User: The target is the cell envelope integrity protein TolA, from Gammaproteobacteria.

Target sequence: MEAERAAEQAGQRRPESVSSSASGADINNYVNTIRATIQRRLDASKYAGQRCSLTLHLSRDGTVQAVDHLTGDDNLCNDALAAIYEIDKFPSPPSDGVYAVFKDATLSLRL

Starting minibinder: SELLRRLGLGNYFFYIGEDGPPLDLYENASPRQRERLRRALERAERMAREGASEQEIVRDVHRAFMAIYDEVEAELARAAQ

Backbone model:
Amino acid sequence: MEAERAAEQAGQRRPESVSSSASGADINNYVNTIRATIQRRLDASKYAGQRCSLTLHLSRDGTVQAVDHLTGDDNLCNDALAAIYEIDKFPSPPSDGVYAVFKDATLSLRL
Amino acid sequence: SELLRRLGLGNYFFYIGEDGPPLDLYENASPRQRERLRRALERAERMAREGASEQEIVRDVHRAFMAIYDEVEAELARAAQ
């Protein structure tokens, strides 16, 4: 039961070895840093209820390599794209494990 | 797969909302919602094998994720009432 059910349970849980060696707290702290950096450049009241999902590509030092595959409300997506490129560099990921998550990350914005 | 990881479609999916800290989708999803996420990633892998463009794949996954985020957000709002 246990061994056979582990395969079934893996389908309902995040595989740690696939995702990252960094702790969840470190990952959440860095996402919050990204959020704060983006939010300083956007007026959230302007986009109430709007959504944008995008793929962010960072270098190890936090430099924006690309933003692509934007999906959602055009106003927010266009402004978020401009804001992220204007930022150009987020604070550096604190570890290689955190960088591995944010090297290519999906972010869903709702301001 | 390595393609899906490069496209940012690993198991970490972040929601950056107006209120509170960013929401990790897997940590807040029900088992049924987690299964829908898994199926969306499996569909993305099939699309890649069948030659779909990267844009088609990412948009398909992003739509599925946004729908689940809407459900989770609504559930959290109702629980707070």
């Amino acid at each position: 039961m246990e061994a056979e059910r582990a395969a079934e349970q893996a389908g309902q849980r995040r595989p740690e070895s696939v995702s990252s060696s960094a702790s969840g707290a470190d990952i959440n702290n860095y996402v919050n840093t990204i959020r704060a950096t983006i939010q300083r450049r956007l007026d959230a009241s302007k986009y109430a209820g709007q959504r944008c999902s995008l793929t962010l590509h960072l270098s190890r030092d936090g430099t924006v390599q690309a933003v692509d595959h934007l999906t959602g409300d055009d106003n927010l997506c266009n402004d978020a794209l401009a804001a992220i490129y204007e930022i150009d560099k987020f604070p550096s990921p604190p570890s290689d494990g955190v960088y591995a998550v944010f090297k290519d990350a999906t972010l869903s914005l709702r301001l | 797969s390595e393609l899906l990881r490069r496209l940012g479609l690993g198991n970490y999916f972040f929601y950056i909302g107006e209120d509170g800290p960013p929401l990790d989708l897997y940590e807040n999803a029900s088992p049924r919602q987690r299964e829908r996420l898994r199926r969306a990633l499996e569909r993305a892998e099939r699309m890649a094998r069948e030659g779909a463009s990267e844009q088609e794949i990412v948009r398909d996954v992003h739509r599925a994720f946004m729908a689940i985020y809407d459900e989770v957000e609504a559930e959290l709002a109702r629980a707070a009432q």

Advisor: Every structure and binding outcome here is predicted from a modelled interface, not measured.

User: What does F14S do to the binder?

Advisor: It is predicted to weaken binding. Phe14, on the binder's strand, nestles against target Ile27, Val31, Val101, Phe102 and Leu107, while its backbone pairs with Thr106 and Ser108. Serine yields no reliable placement, probably because it cannot fill that hydrophobic patch. The starting design remains the current lead.

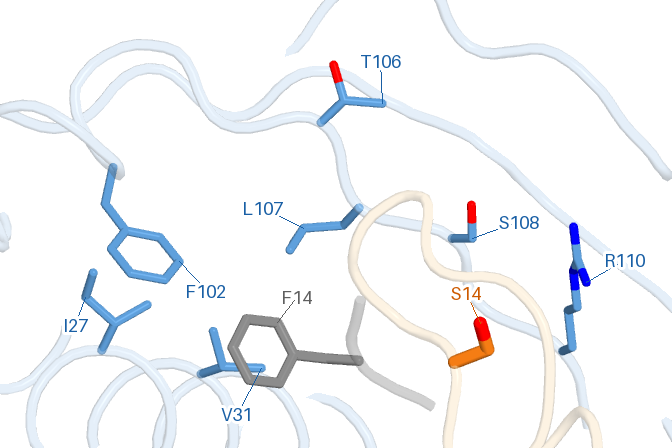
F14S, with the old side chain gray, the new one orange, and target residues including Ile27, Val31 and Phe102 blue. In every panel, a dashed line is a polar contact in that particular model; a bond that most other predictions lack is treated as absent in the text.

User: And V58K?

Advisor: This is expected to hurt. Val58, on the binder's third helix, rests against target His69. With lysine the binding arrangement becomes uncertain, suggesting that a long, charged side chain fits poorly there.

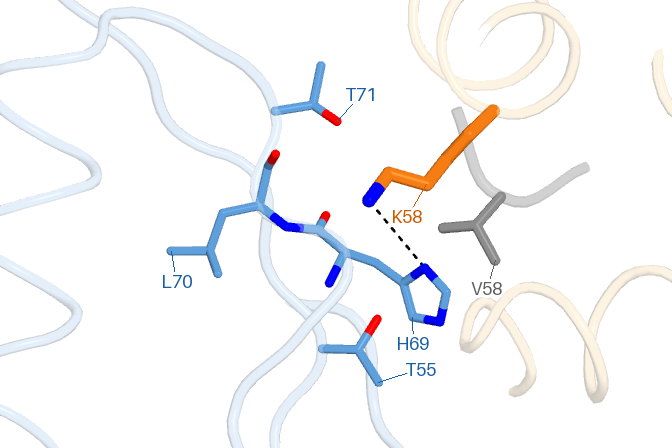
V58K beside target Thr55, His69, Leu70 and Thr71.

User: What about F13H+G17S+M66W?

Advisor: It comes out far ahead in the prediction and becomes the current lead. Where Met66 contacted target Ser53, Trp66 hydrogen-bonds to it and spreads over Arg51, Ser108, Leu109 and Arg110. Binder His13 sits closer against target Thr106, which binder His62 leaves, and Ser17 stays peripheral. The broad indole ring plausibly explains the gain, but no change is tested alone.

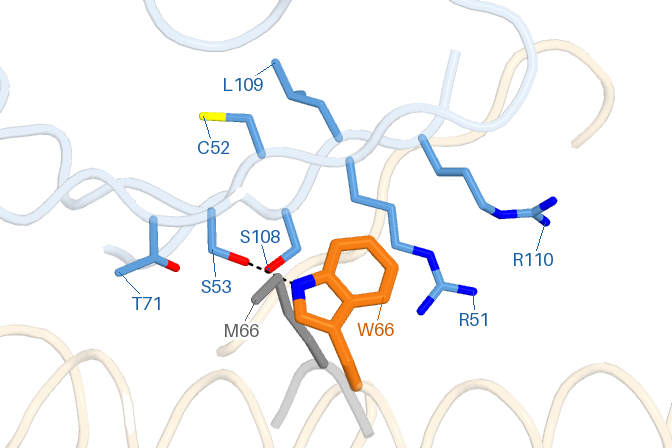
M66W among target Arg51, Ser53, Ser108 and Arg110.

User: How does E18A fare?

Advisor: It is predicted to be neutral and is not kept. This binder loop position gives up target Ala44, retains Leu111 and gains a backbone hydrogen bond with Arg110, so its carboxylate seems dispensable.

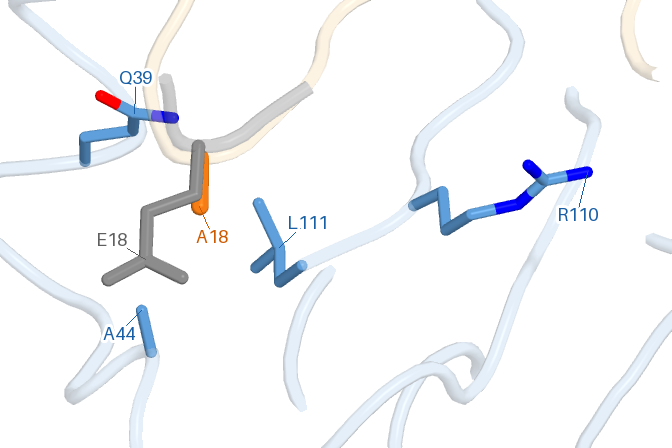
E18A near target Ala44, Arg110 and Leu111.

User: And R59H?

Advisor: The prediction is about level, so Arg59 stays. Arginine only grazes target Thr71 from the third helix. Histidine settles against it, with no evident benefit.

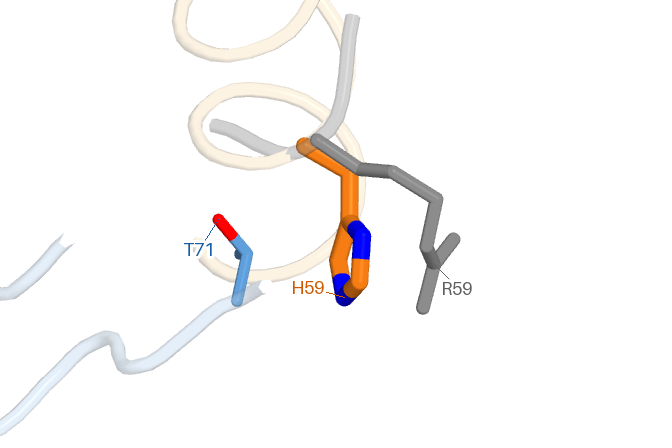
R59H beside target Thr71.

User: What happens with Y12I?

Advisor: It is expected to make little difference and is set aside. Binder loop residue Tyr12 touches target Arg14, Ile27 and Val101, whereas isoleucine keeps only Val101. Binder Arg5 gains a salt bridge to target Asp104 but approaches the like-charged Lys103. These effects may cancel.

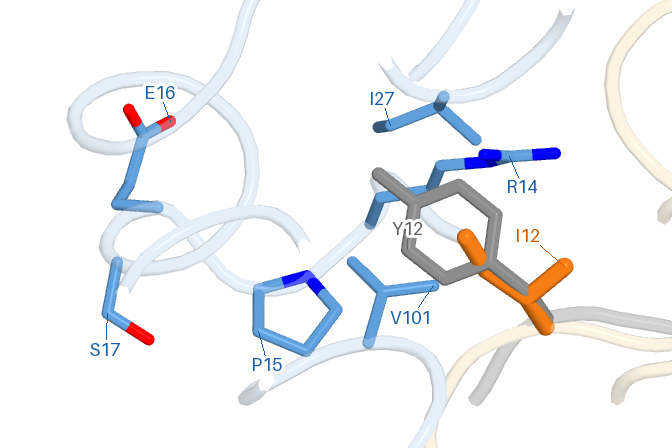
Y12I near target Arg14, Ile27 and Val101.

User: What about E54R?

Advisor: It is predicted to weaken binding greatly. Glu54, on the binder's third helix, hydrogen-bonds to target His69, while arginine merely leans on it. Binder Val58 also loses His69, and binder Leu7 loses its backbone bond to target Thr55. Despite gains elsewhere, reversing the charge seems to unsettle this edge.

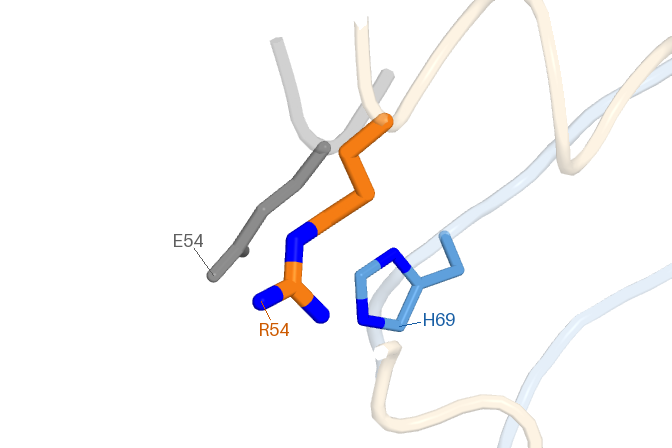
E54R beside target His69.

User: And R38K+V58I+E73M?

Advisor: This variant falls far behind in the prediction. In the current lead, Arg38 skims target Ala10 and Gly11, Val58 meets target His69, and Glu73 forms a salt bridge with target Arg110. The variant cannot be placed reliably. Crowding at 58 or the missing charge at 73 could contribute, but their effects cannot be separated.

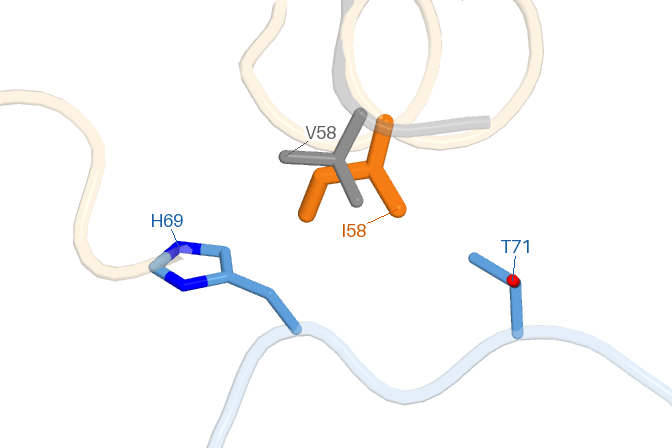
V58I, overlaid on the earlier design's pose, near target His69 and Thr71.

User: How about Y26E+R38K+R59M?

Advisor: The combination is predicted to be deleterious. Positions 26 and 38 lose their faint contacts, while Met59 lies against target Thr71. Binder Tyr12 and Asp24 both let go of target Arg14, and binder Trp66 loses target Ser108. Those indirect losses may matter, though no single change can be blamed.

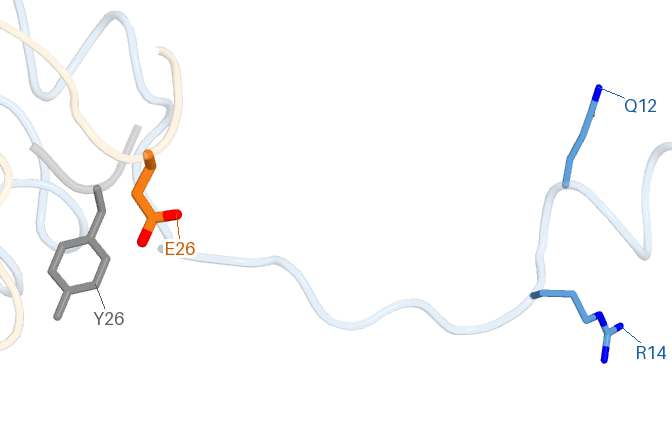
Y26E near target Gln12 and Arg14.

User: What does R59L do?

Advisor: Predicted binding is about the same, and the current lead stands. Leucine, like arginine, only brushes target Thr71, while other contacts come and go. This position appears tolerant.

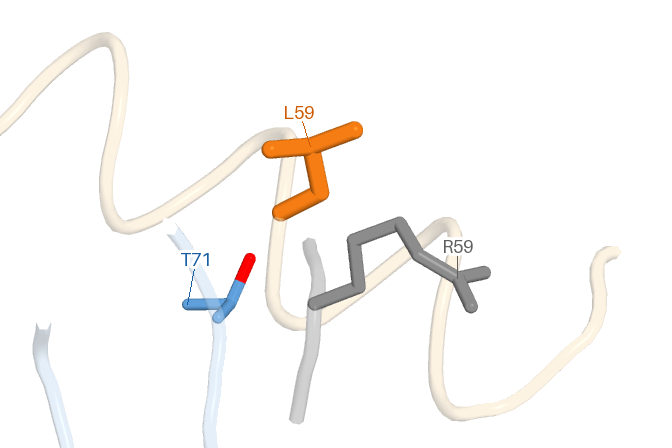
R59L beside target Thr71.

User: And Y12R?

Advisor: It is predicted to strengthen binding and joins the current lead. The binder shifts, with Arg12 keeping target Val101, leaving Arg14 and Ile27, and pairing its backbone with Thr106. Binder Arg6 and Glu18 gain backbone bonds to target His69 and Arg110, respectively, although binder Asp24 loses its salt bridge to target Arg14. Since isoleucine was neutral, removing the ring seems insufficient, and the gain may come from the repositioning.

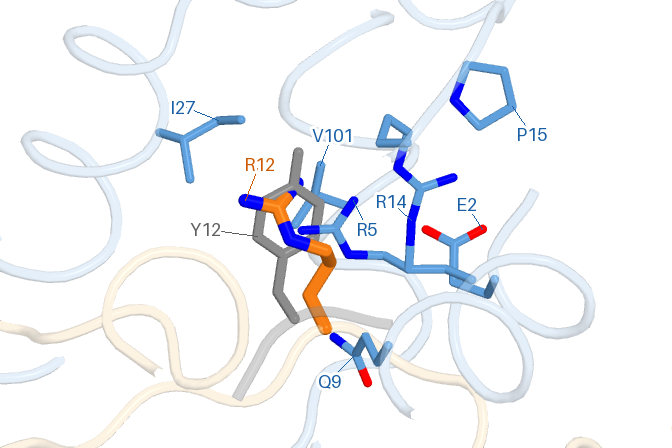
Y12R near target Arg14, Ile27 and Val101.

User: What about D19N?

Advisor: This is expected to help, and it is carried forward. The change removes a negative charge from a binder loop, but neither residue holds a lasting target contact, and binder Tyr15 loses its grip on target Arg110. The contacts do not explain the gain.

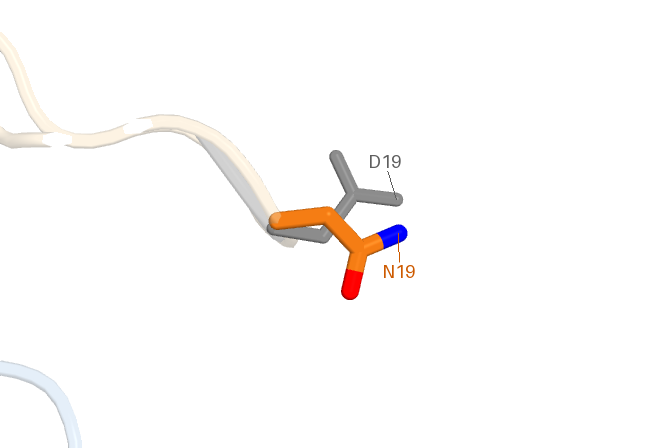
D19N, with no target residue close enough to draw.

User: How does H62I fare?

Advisor: It is predicted to be strongly deleterious. Both side chains reach from the third helix to target Ser53 and Thr71, but isoleucine cannot supply histidine's hydrogen bond to Thr71. Binder Gln55 also loses its bond to the backbone of target Leu70. Histidine's flat, polar ring probably suits this surface better than a branched hydrocarbon.

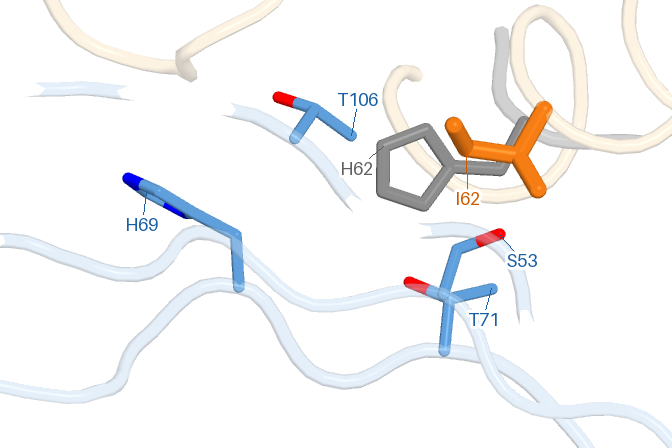
H62I among target Ser53, His69, Thr71 and Thr106.

User: And Y15H+I16E+R59H?

Advisor: It comes out far behind in the prediction. Ile16, on the binder's strand, contacts target Val31, Arg35, Leu107 and Leu109. In a shifted pose, glutamate gains a salt bridge to target Arg35 and a hydrogen bond to Gln39, but loses Val31, Leu107 and backbone pairing with Arg110. His15 adds a hydrogen bond to target Arg51, and His59 bonds to target Leu70 and Thr71. The polar gains may not repay the lost hydrophobic contact, though the changes are not separated here.

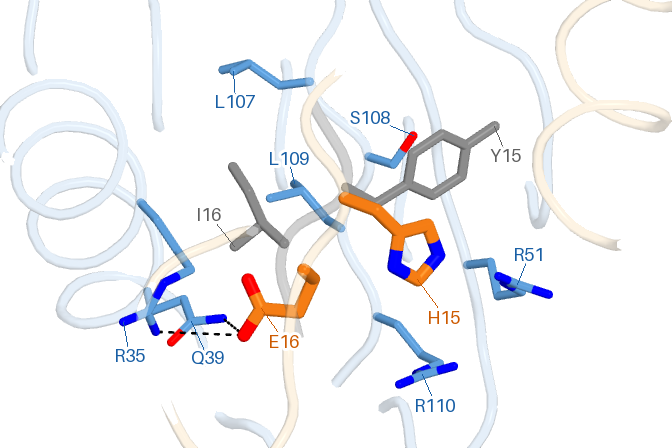
I16E and Y15H near target Arg35, Gln39, Arg51 and Leu109.

User: What about I16D alone?

Advisor: It is expected to hurt badly. Isoleucine's hydrophobic contacts and strand pairing give way to a complex with no dependable arrangement. Aspartate is a poor strand former, and its charge is probably costly to bury beside target Val31 and Leu107.

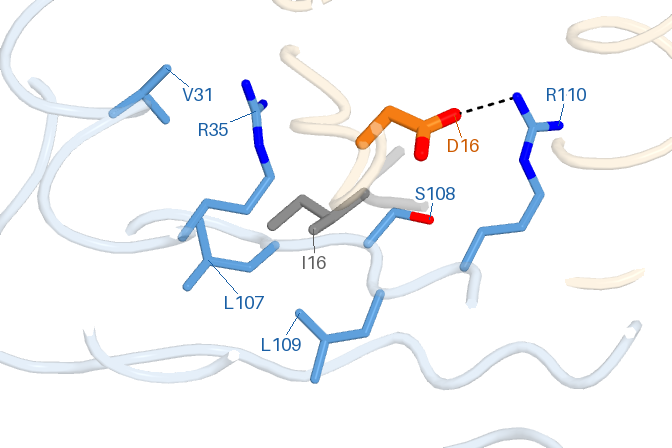
I16D among target Val31, Arg35, Leu107 and Leu109.

User: And E73Q?

Advisor: It is predicted to be neutral, so Glu73 stays. Glutamine gives up the third helix's salt bridge to target Arg110, while binder Asn11, His13 and Val58 gain contacts. Binder His62 also loses its hydrogen bond to target Thr71, suggesting that this bond alone does not explain H62I.

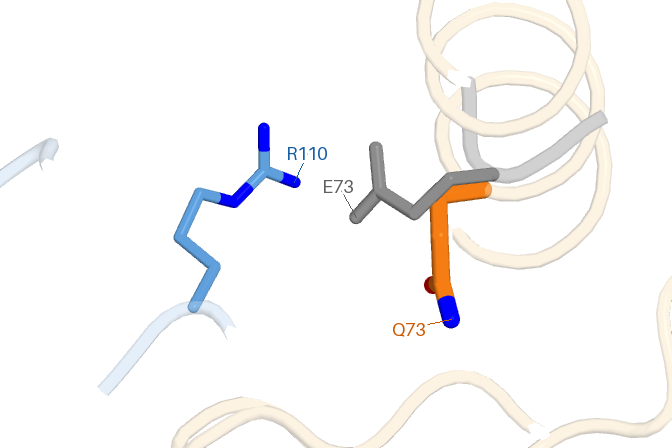
E73Q beside target Arg110.

User: Which design is best overall?

Advisor: The one carrying Y12R+F13H+G17S+D19N+M66W. It comes out far ahead of the start in the prediction, with a confidently modelled interface.

Its sequence: SELLRRLGLGNRHFYISENGPPLDLYENASPRQRERLRRALERAERMAREGASEQEIVRDVHRAFWAIYDEVEAELARAAQ

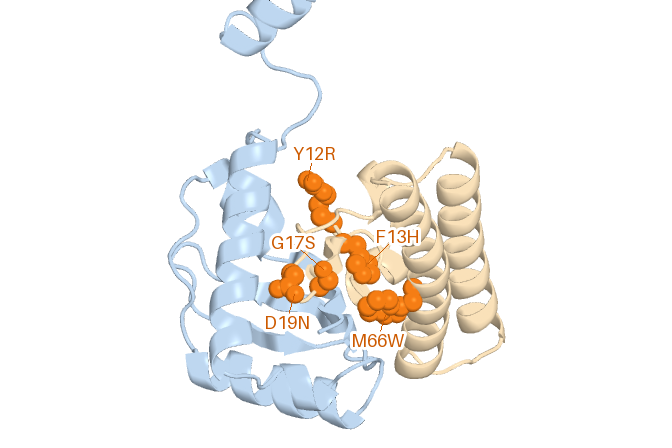
The final complex, with the target pale blue, the binder pale orange and side chains differing from the start as orange spheres.

User: What does this target want from a binder?

Advisor: The predictions favor a strand that pairs with the backbone of target Thr106, Ser108 and Arg110, with hydrophobic binder residues Phe14 and Ile16 covering the patch around target Val31 and Leu107. On the binder's third helix, they favor Glu54 and a small residue like Val58 near target His69, and histidine at 62 against target Ser53 and Thr71. A broad aromatic at 66 looks useful, although Trp66 arrives together with His13 and Ser17. In the binder's loops, Arg12 and Asn19 are preferred, for less clear reasons.

Binder positions 18, 59 and 73 tolerate the single changes tried. The predictions argue against a small polar residue at 14, acids at 16, positive charges at 54 or 58, and isoleucine at 62.